Mutating a minibinder against a PBP domain-containing protein from Balneolaceae

Target sequence: MKNLLFLIIFTVAAATQVNAQTYKVIVNSANSTESISKKDLSDIFLKKQTSWKDGTSATPVDLGTRSTTRAAFTLDVHGQSIGAIRSYWQEASFSGSATPPLERKSDADVVAFVSAYPGAVGYVSDATDVSGVKVLTVK

Starting binder sequence: DYILYIKFLDKLFNYLWNYIEYPIILIFIEIKKEYGDDDDDDEEDDEDFDYLFKFLDYLRPILKIIFFLIFA

Here is the predicted structure of the unmutated complex.
């Protein structure tokens, strides 16, 4: 029993080490932010925090539900199951407290949106060309 | 202390569940990409994901009961 429990813990810990960041977080070039904690980033995307520290309105942009990049971002940044995040938005929409972020179907569309809007924040796959926007360091 | 152990097991299960759910969702996404059209309906995708999450919602408590039977 105890040895099996330790084996399960070790296996999960090793799997989490393999879950290296496969996305880049991007903001408008006018945004002065250089780094952000996963907690603060999560609060912006869940619309628990609606402004950057300088008061500029934060506009999060999600990739579509078919995106493996969205799945990776959700697990890594929100620290909750994807099902739990889906339930969060269902409840928020039902109660009228918040609406989900805007969606774009491609990384290029996310880059274009973030490039155009000073308060925008999005994420794209690590391989995507992010010319014209600023990459945040996620702590 | 056995109470602390039970609380640890609950946190451990919640953590493990995230890493059971995630690959299932990734496989589902890959199937949708492989067999989906570019002219897909967002409502059809929402329905498909609803069925997936209903299945996962049934699976989670079953696995939690088994987990506590083994380790608690």
């Amino acid at each position: 029993m105890k040895n099996l429990l330790f084996l399960i813990i070790f296996t999960v810990a090793a799997a989490t080490q393999v879950n290296a960041q496969t996305y880049k977080v991007i903001v408008n070039s006018a945004n002065s932010t250089e780094s952000i904690s996963k907690k603060d980033l999560s609060d912006i995307f869940l619309k628990k925090q609606t402004s950057w520290k300088d008061g500029t309105s934060a506009t999060p942009v999600d990739l579509g539900t078919r995106s493996t990049t969205r799945a990776a971002f959700t697990l890594d940044v929100h620290g909750q199951s994807i099902g739990a995040i889906r339930s969060y938005w269902q409840e928020a929409s039902f109660s009228g407290s918040a609406t989900p972020p805007l969606e774009r179907k491609s990384d290029a569309d996310v880059v274009a949106f973030v490039s155009a809007y000073p308060g925008a924040v999005g994420y794209v796959s690590d391989a995507t060309d992010v010319s014209g926007v600023k990459v945040l360091t996620v702590k | 202390d056995y109470i602390l152990y039970i609380k640890f097991l609950d946190k451990l299960f919640n953590y493990l569940w995230n890493y059971i759910e995630y690959p299932i969702i990734l496989i589902f996404i890959e199937i949708k990409k492989e067999y989906g059209d570019d002219d897909d309906d967002d409502e059809e995708d929402d329905e498909d994901f609803d069925y997936l999450f209903k299945f996962l919602d049934y699976l989670r408590p079953i696995l939690k009961i088994i987990f506590f039977l083994i380790f608690a």

All structures and binding effects described here are predicted by computation, and none has been measured.

1. Problem: The starting binder is the first parent sequence. What follows from changing its glutamate 21 to leucine, glutamate 30 to arginine, lysine 33 to arginine and isoleucine 70 to phenylalanine? Solution: The combination is predicted to be strongly deleterious and is dropped. The mutant cannot be placed reliably on the target. Binder Glu21 had hydrogen-bonded to the backbone of target Ile82 and Gly83, which a leucine side chain cannot do. That loss may contribute, though the mutations cannot be separated.

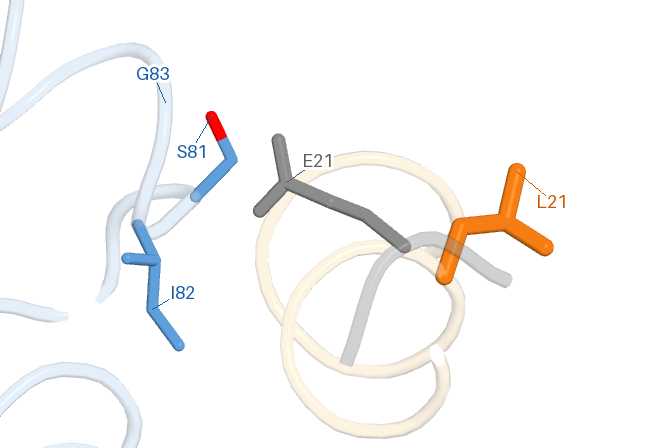
Glutamate 21 to leucine, overlaid on the parent pose beside target Ser81, Ile82 and Gly83, with the old side chain gray, the new orange and the target blue. These views use one predicted model apiece and draw its polar contacts as dashes; a bond that most other predictions lack is treated as absent in the text.

2. Problem: How does the binder fare with leucine 16 to isoleucine and tyrosine 19 to arginine? Solution: This pair is predicted to be deleterious, so the parent sequence stays. Binder Leu16 had rested on target Val12, and binder Tyr19 on target Thr16. With no trustworthy model of the mutant complex, the cause remains unclear.

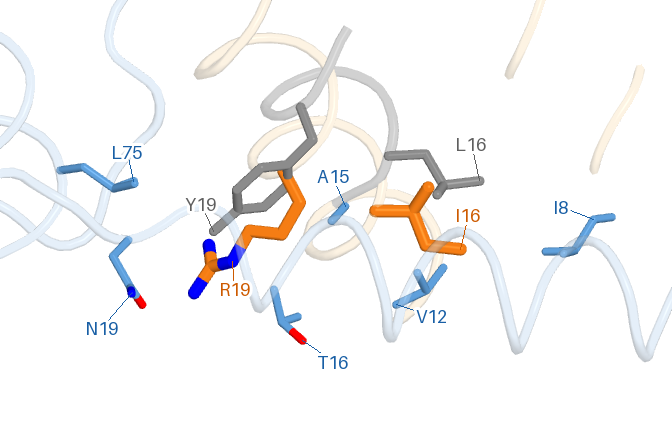
Leucine 16 to isoleucine and tyrosine 19 to arginine, with target Val12, Thr16 and Leu75.

3. Problem: What if leucine 16 to isoleucine comes with leucine 69 to lysine? Solution: The predicted effect is neutral, and the parent sequence is retained. Binder Ile16 keeps target Val12 and adds target Ile8, while binder position 69 has no lasting contact either way. Elsewhere, binder Asp40 loses its salt bridge to target Arg66. Isoleucine seems tolerated, implicating Arg19 in the previous mutant, at least in that background.

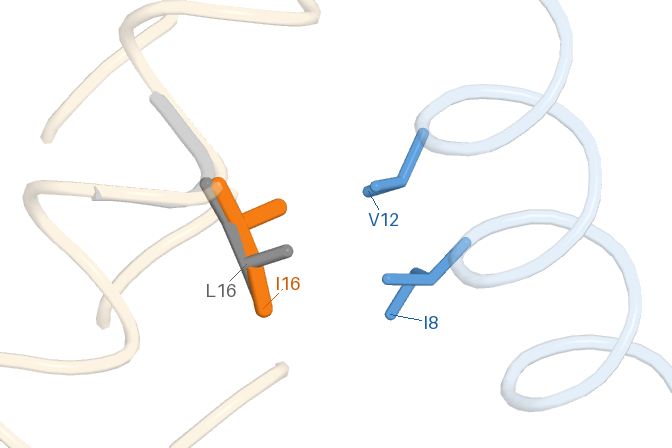
Leucine 16 to isoleucine beside target Ile8 and Val12, with the parent binder overlaid on the new pose.

4. Problem: What is the effect of tyrosine 19 to glutamine with phenylalanine 53 to methionine? Solution: It is predicted to be strongly deleterious, and neither mutation is kept. No dependable pose emerges. Binder Phe53, in the second helix, had covered target Ile82, Gly83 and Arg86. Flexible methionine may replace that flat ring poorly, but the change at binder position 19 could also be responsible.

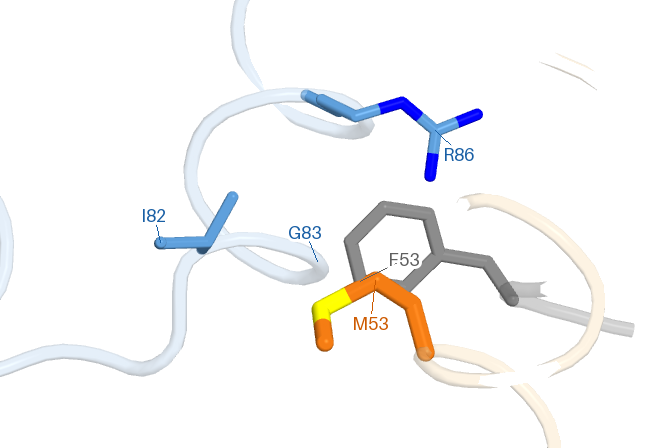
Phenylalanine 53 to methionine, with target Ile82, Gly83 and Arg86.

5. Problem: How do proline 23 to glutamine and aspartate 40 to glutamate affect the binder? Solution: They are predicted to be beneficial, and this mutant becomes the parent sequence. In the binder's loop, the longer Glu40 preserves the salt bridge to target Arg66 and also lies against that residue. Binder position 23 makes no consistent contact before or after, but removing proline may steady the first helix. Either could explain the gain.

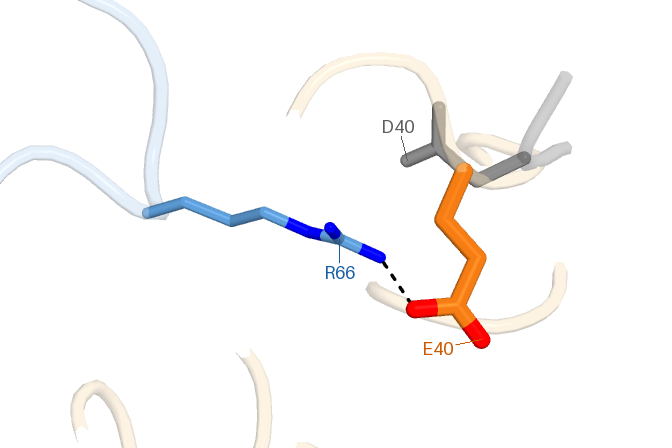
Aspartate 40 to glutamate, with target Arg66.

6. Problem: What comes of isoleucine 25 to leucine and isoleucine 29 to leucine, both in the binder's first helix? Solution: These swaps are predicted to be strongly deleterious and are discarded. Binder Leu25 still meets target Ile82, while binder Leu29 keeps target Arg66 but loses target Thr68. Moving the side-chain branch may spoil the fit, although so small a contact change hardly explains so large an effect.

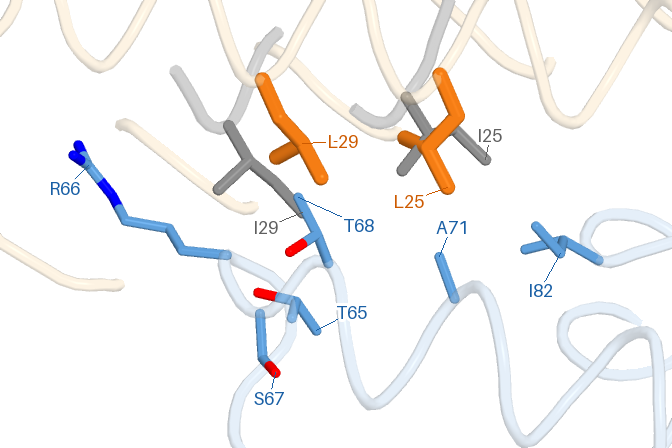
Isoleucines 25 and 29 to leucine, with target Arg66, Thr68 and Ile82.

7. Problem: In the binder's second helix, what do aspartate 45 to glutamate and aspartate 50 to asparagine do? Solution: A deleterious effect is predicted, leaving the parent sequence in place. Binder Glu45 retains the packing and salt bridge with target Arg66, but binder Asn50 offers target Arg86 only a hydrogen bond instead of a salt bridge. The missing charge may matter, even though binder Asn18 gains contact with target Gln80 and binder Lys32 no longer holds its positive charge near target Arg66.

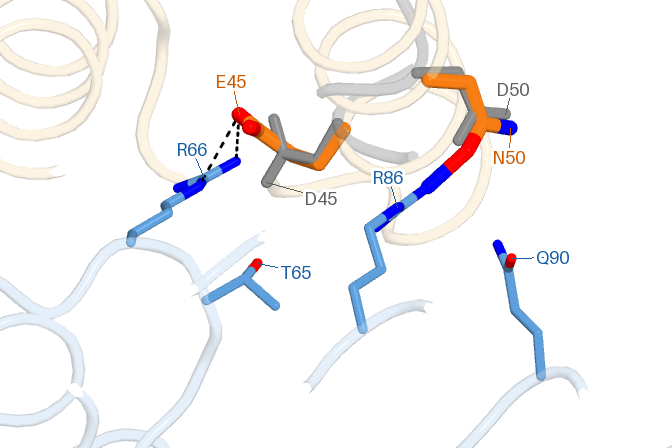
Aspartate 45 to glutamate and aspartate 50 to asparagine, with target Arg66 and Arg86.

8. Problem: What happens with glycine 36 to phenylalanine and aspartate 45 to isoleucine? Solution: The pair is predicted to be deleterious and is not carried forward. Binder loop position 36 only grazes target Arg66, with or without a ring. Binder Ile45 still lies against that arginine but cannot form a salt bridge. This plausibly costs more than is gained by the accompanying separation of binder Lys32's charge from the arginine.

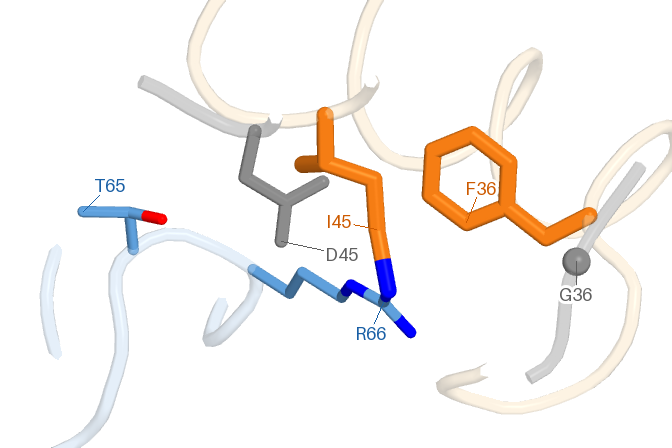
Glycine 36 to phenylalanine and aspartate 45 to isoleucine, with target Thr65 and Arg66.

9. Problem: How does the binder respond to glutamate 21 to aspartate and isoleucine 25 to valine? Solution: Together they are predicted to be beneficial, giving a new parent sequence. Binder Asp21 keeps the hydrogen bonds to the backbone of target Ile82 and Gly83, and binder Val25 still touches target Ile82. Binder Asn18 adds a hydrogen bond to the backbone of target Gly79 and contact with target Gln80, while binder Tyr19 regains target Thr16. The shorter side chains may let the first helix settle closer.

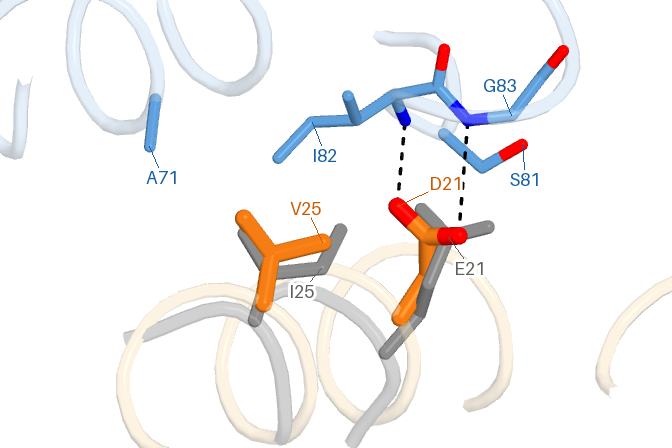
Glutamate 21 to aspartate and isoleucine 25 to valine, with target Ser81, Ile82 and Gly83.

10. Problem: What results from aspartate 45 to threonine with isoleucine 70 to valine? Solution: The mutations are predicted to be strongly deleterious, and the parent sequence stands. Binder Thr45 touches target Arg66 without pairing with its charge, and binder Glu40 loses its salt bridge there too. Binder Val70 also gives up the contact with target Met1. Weaker charge pairing around the arginine is a likely contributor.

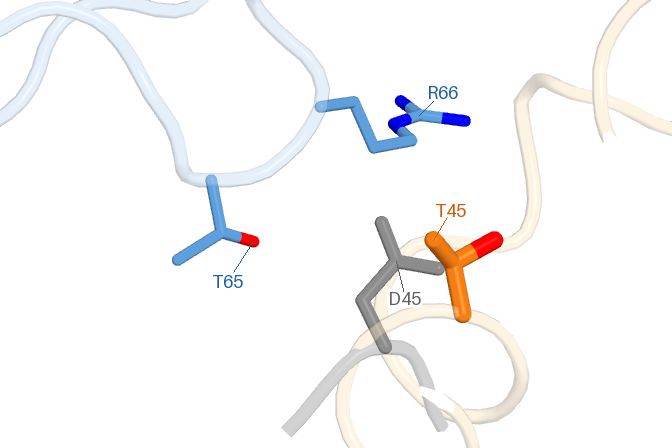
Aspartate 45 to threonine, with target Thr65 and Arg66.

11. Problem: What about asparagine 18 to valine and aspartate 50 to glutamine? Solution: The prediction is strongly deleterious, so both are set aside. Binder Val18 still touches target Gln80 and Ser81, but the hydrogen bonds to the backbone of target Gly79 and Ser81 disappear. Binder Gln50 merely brushes target Arg86, formerly a salt-bridge partner, and binder Asp21 loses its packing against target Ile82. Either mutation's polar losses could account for the decline.

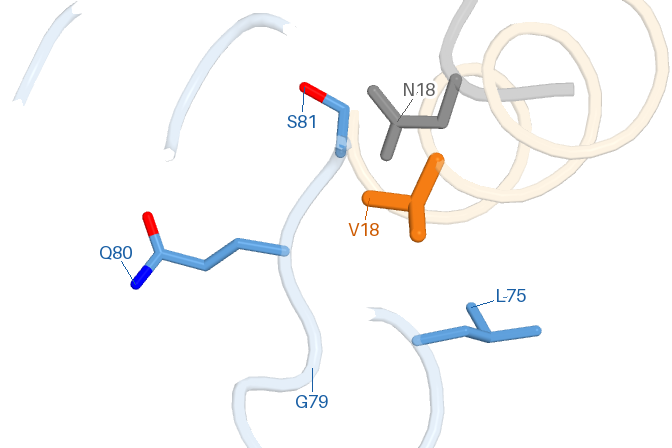
Asparagine 18 to valine, with target Gly79, Gln80 and Ser81.

12. Problem: How does a mutant fare with leucine 12 to threonine, leucine 16 to isoleucine, tyrosine 19 to arginine and lysine 32 to isoleucine? Solution: The set is predicted to be beneficial and enters the parent sequence. Binder Ile32 stays against target Arg66 without lysine's like charge, which probably helps. Binder position 19 trades target Ala15 and Thr16 for target Val18 and Leu75, while binder positions 12 and 16 lose their hold on target Ile8, Ile9 and Val12. The changes at 16 and 19 were predicted to be deleterious in mutant 2, so their effect appears to depend on, or be outweighed by, other mutations.

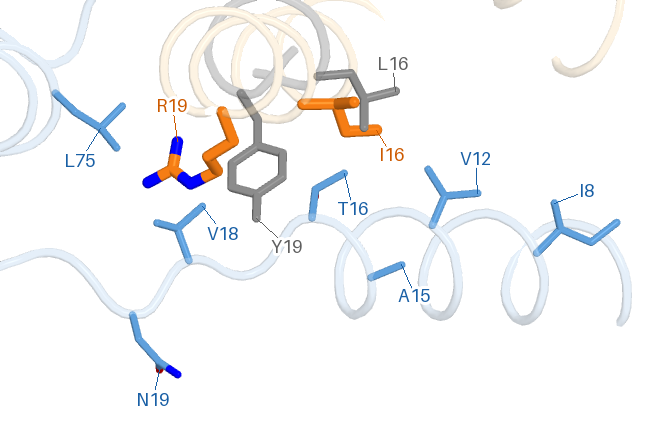
Leucine 16 to isoleucine and tyrosine 19 to arginine, with target Val12, Thr16, Val18 and Leu75.

13. Problem: What follows from tyrosine 5 to threonine, isoleucine 32 to serine, aspartate 45 to glutamate and phenylalanine 53 to leucine? Solution: Predicted to be strongly deleterious, this set is dropped. Binder Ser32 scarcely reaches target Arg66, and binder Glu45 keeps its salt bridge there but not its packing. Binder Leu53 loses target Gly83, while binder position 5 still has no stable contact. Binder Asn18 and Asp21 also lose hydrogen bonds to target Ser81 and Ile82, respectively, suggesting a widespread loosening.

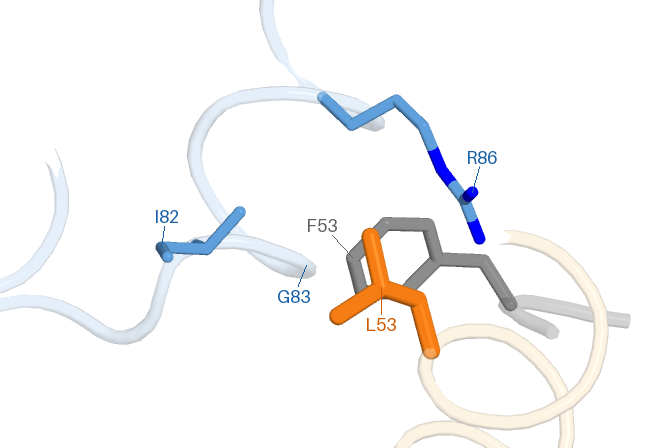
Phenylalanine 53 to leucine, with target Ile82, Gly83 and Arg86.

14. Problem: What do leucine 26 to arginine and aspartate 46 to tyrosine do? Solution: They are predicted to be strongly deleterious, and the parent sequence remains. Binder Arg26 still meets target Thr68 but brings positive charge toward an arginine-bearing surface. Binder Tyr46 only skims target Arg86 and Gln90, losing the backbone hydrogen bond that linked this position to that arginine. Binder Asp21 also loses its hydrogen bond to target Gly83. Any of these changes may contribute.

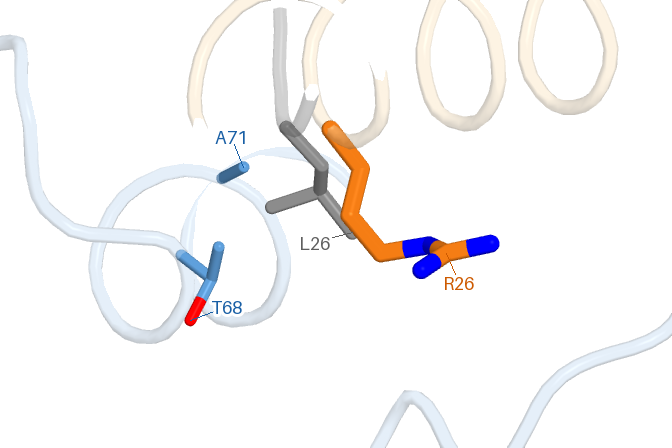
Leucine 26 to arginine, with target Thr68 and Ala71.

15. Problem: What is the effect of tyrosine 5 to methionine with tyrosine 22 to tryptophan? Solution: A strongly deleterious effect is predicted, and neither is adopted. The mutant's placement is uncertain. Binder Tyr5 had no regular partner on the target, whereas binder Tyr22 nestled among target Val18, Ala71, Ala72 and Leu75. Tryptophan may be too bulky for that patch, though it is not tested alone.

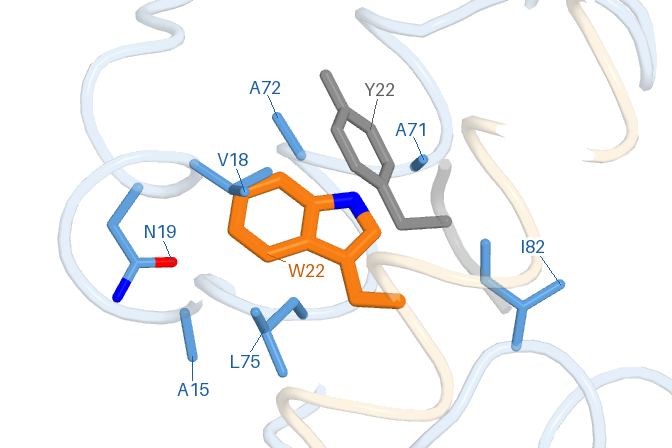
Tyrosine 22 to tryptophan, with target Val18, Ala71, Ala72 and Leu75.

16. Problem: What comes of arginine 19 to asparagine, aspartate 21 to leucine, isoleucine 29 to glutamate and phenylalanine 71 to isoleucine? Solution: The combination is predicted to be strongly deleterious and is discarded. As in mutant 1, leucine at binder position 21 accompanies an unreliable pose, consistent with a need for hydrogen bonding there. The other mutations could also disturb binder Arg19's contacts, binder Ile29's with target Arg66 and Thr68, and binder Phe71's with target Leu5 and Ile9.

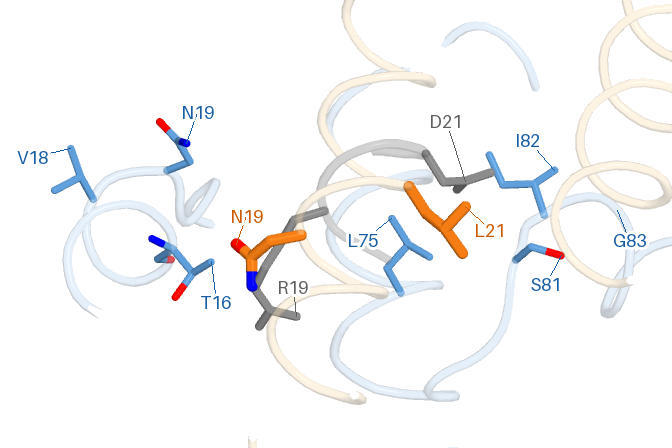
Arginine 19 to asparagine and aspartate 21 to leucine, with target Val18, Leu75, Ile82 and Gly83.

The best design is mutant 12, which inherits the mutations of mutants 5 and 9 and is predicted to be far better than the start, with a confidently modelled interface.

Final binder sequence: DYILYIKFLDKTFNYIWNRIDYQIVLIFIEIIKEYGDDDEDDEEDDEDFDYLFKFLDYLRPILKIIFFLIFA

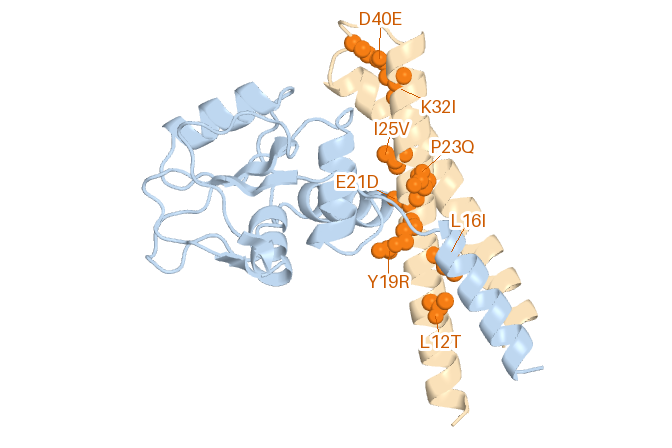
The final complex, with the target pale blue, the binder pale orange and side chains that differ from the start as orange spheres.

The predictions favor short polar side chains, binder Asn18 and Asp21, that hydrogen-bond to the target's backbone at Gly79, Ser81, Ile82 and Gly83. They also favor acids facing the target's arginines: binder Glu40 and Asp45 at target Arg66, and binder Asp50 at target Arg86, where binder Asp46 adds a backbone hydrogen bond.

Around these, the preferred packing puts binder Tyr22 and Arg19 against target Val18 and Leu75, binder Val25 and Phe53 against target Ile82, binder Leu26, Ile29 and Ile32 along target Thr68 and Arg66, and binder Phe71 against target Leu5 and Ile9.

Because the mutations come in groups, the cautions are inferences. In the binder, the predictions disfavor hydrophobic residues at 18 and 21, loss of charge at 45 and 50, positive charge near target Arg66, a larger ring at 22, loss of the ring at 53, and paired leucines at 25 and 29.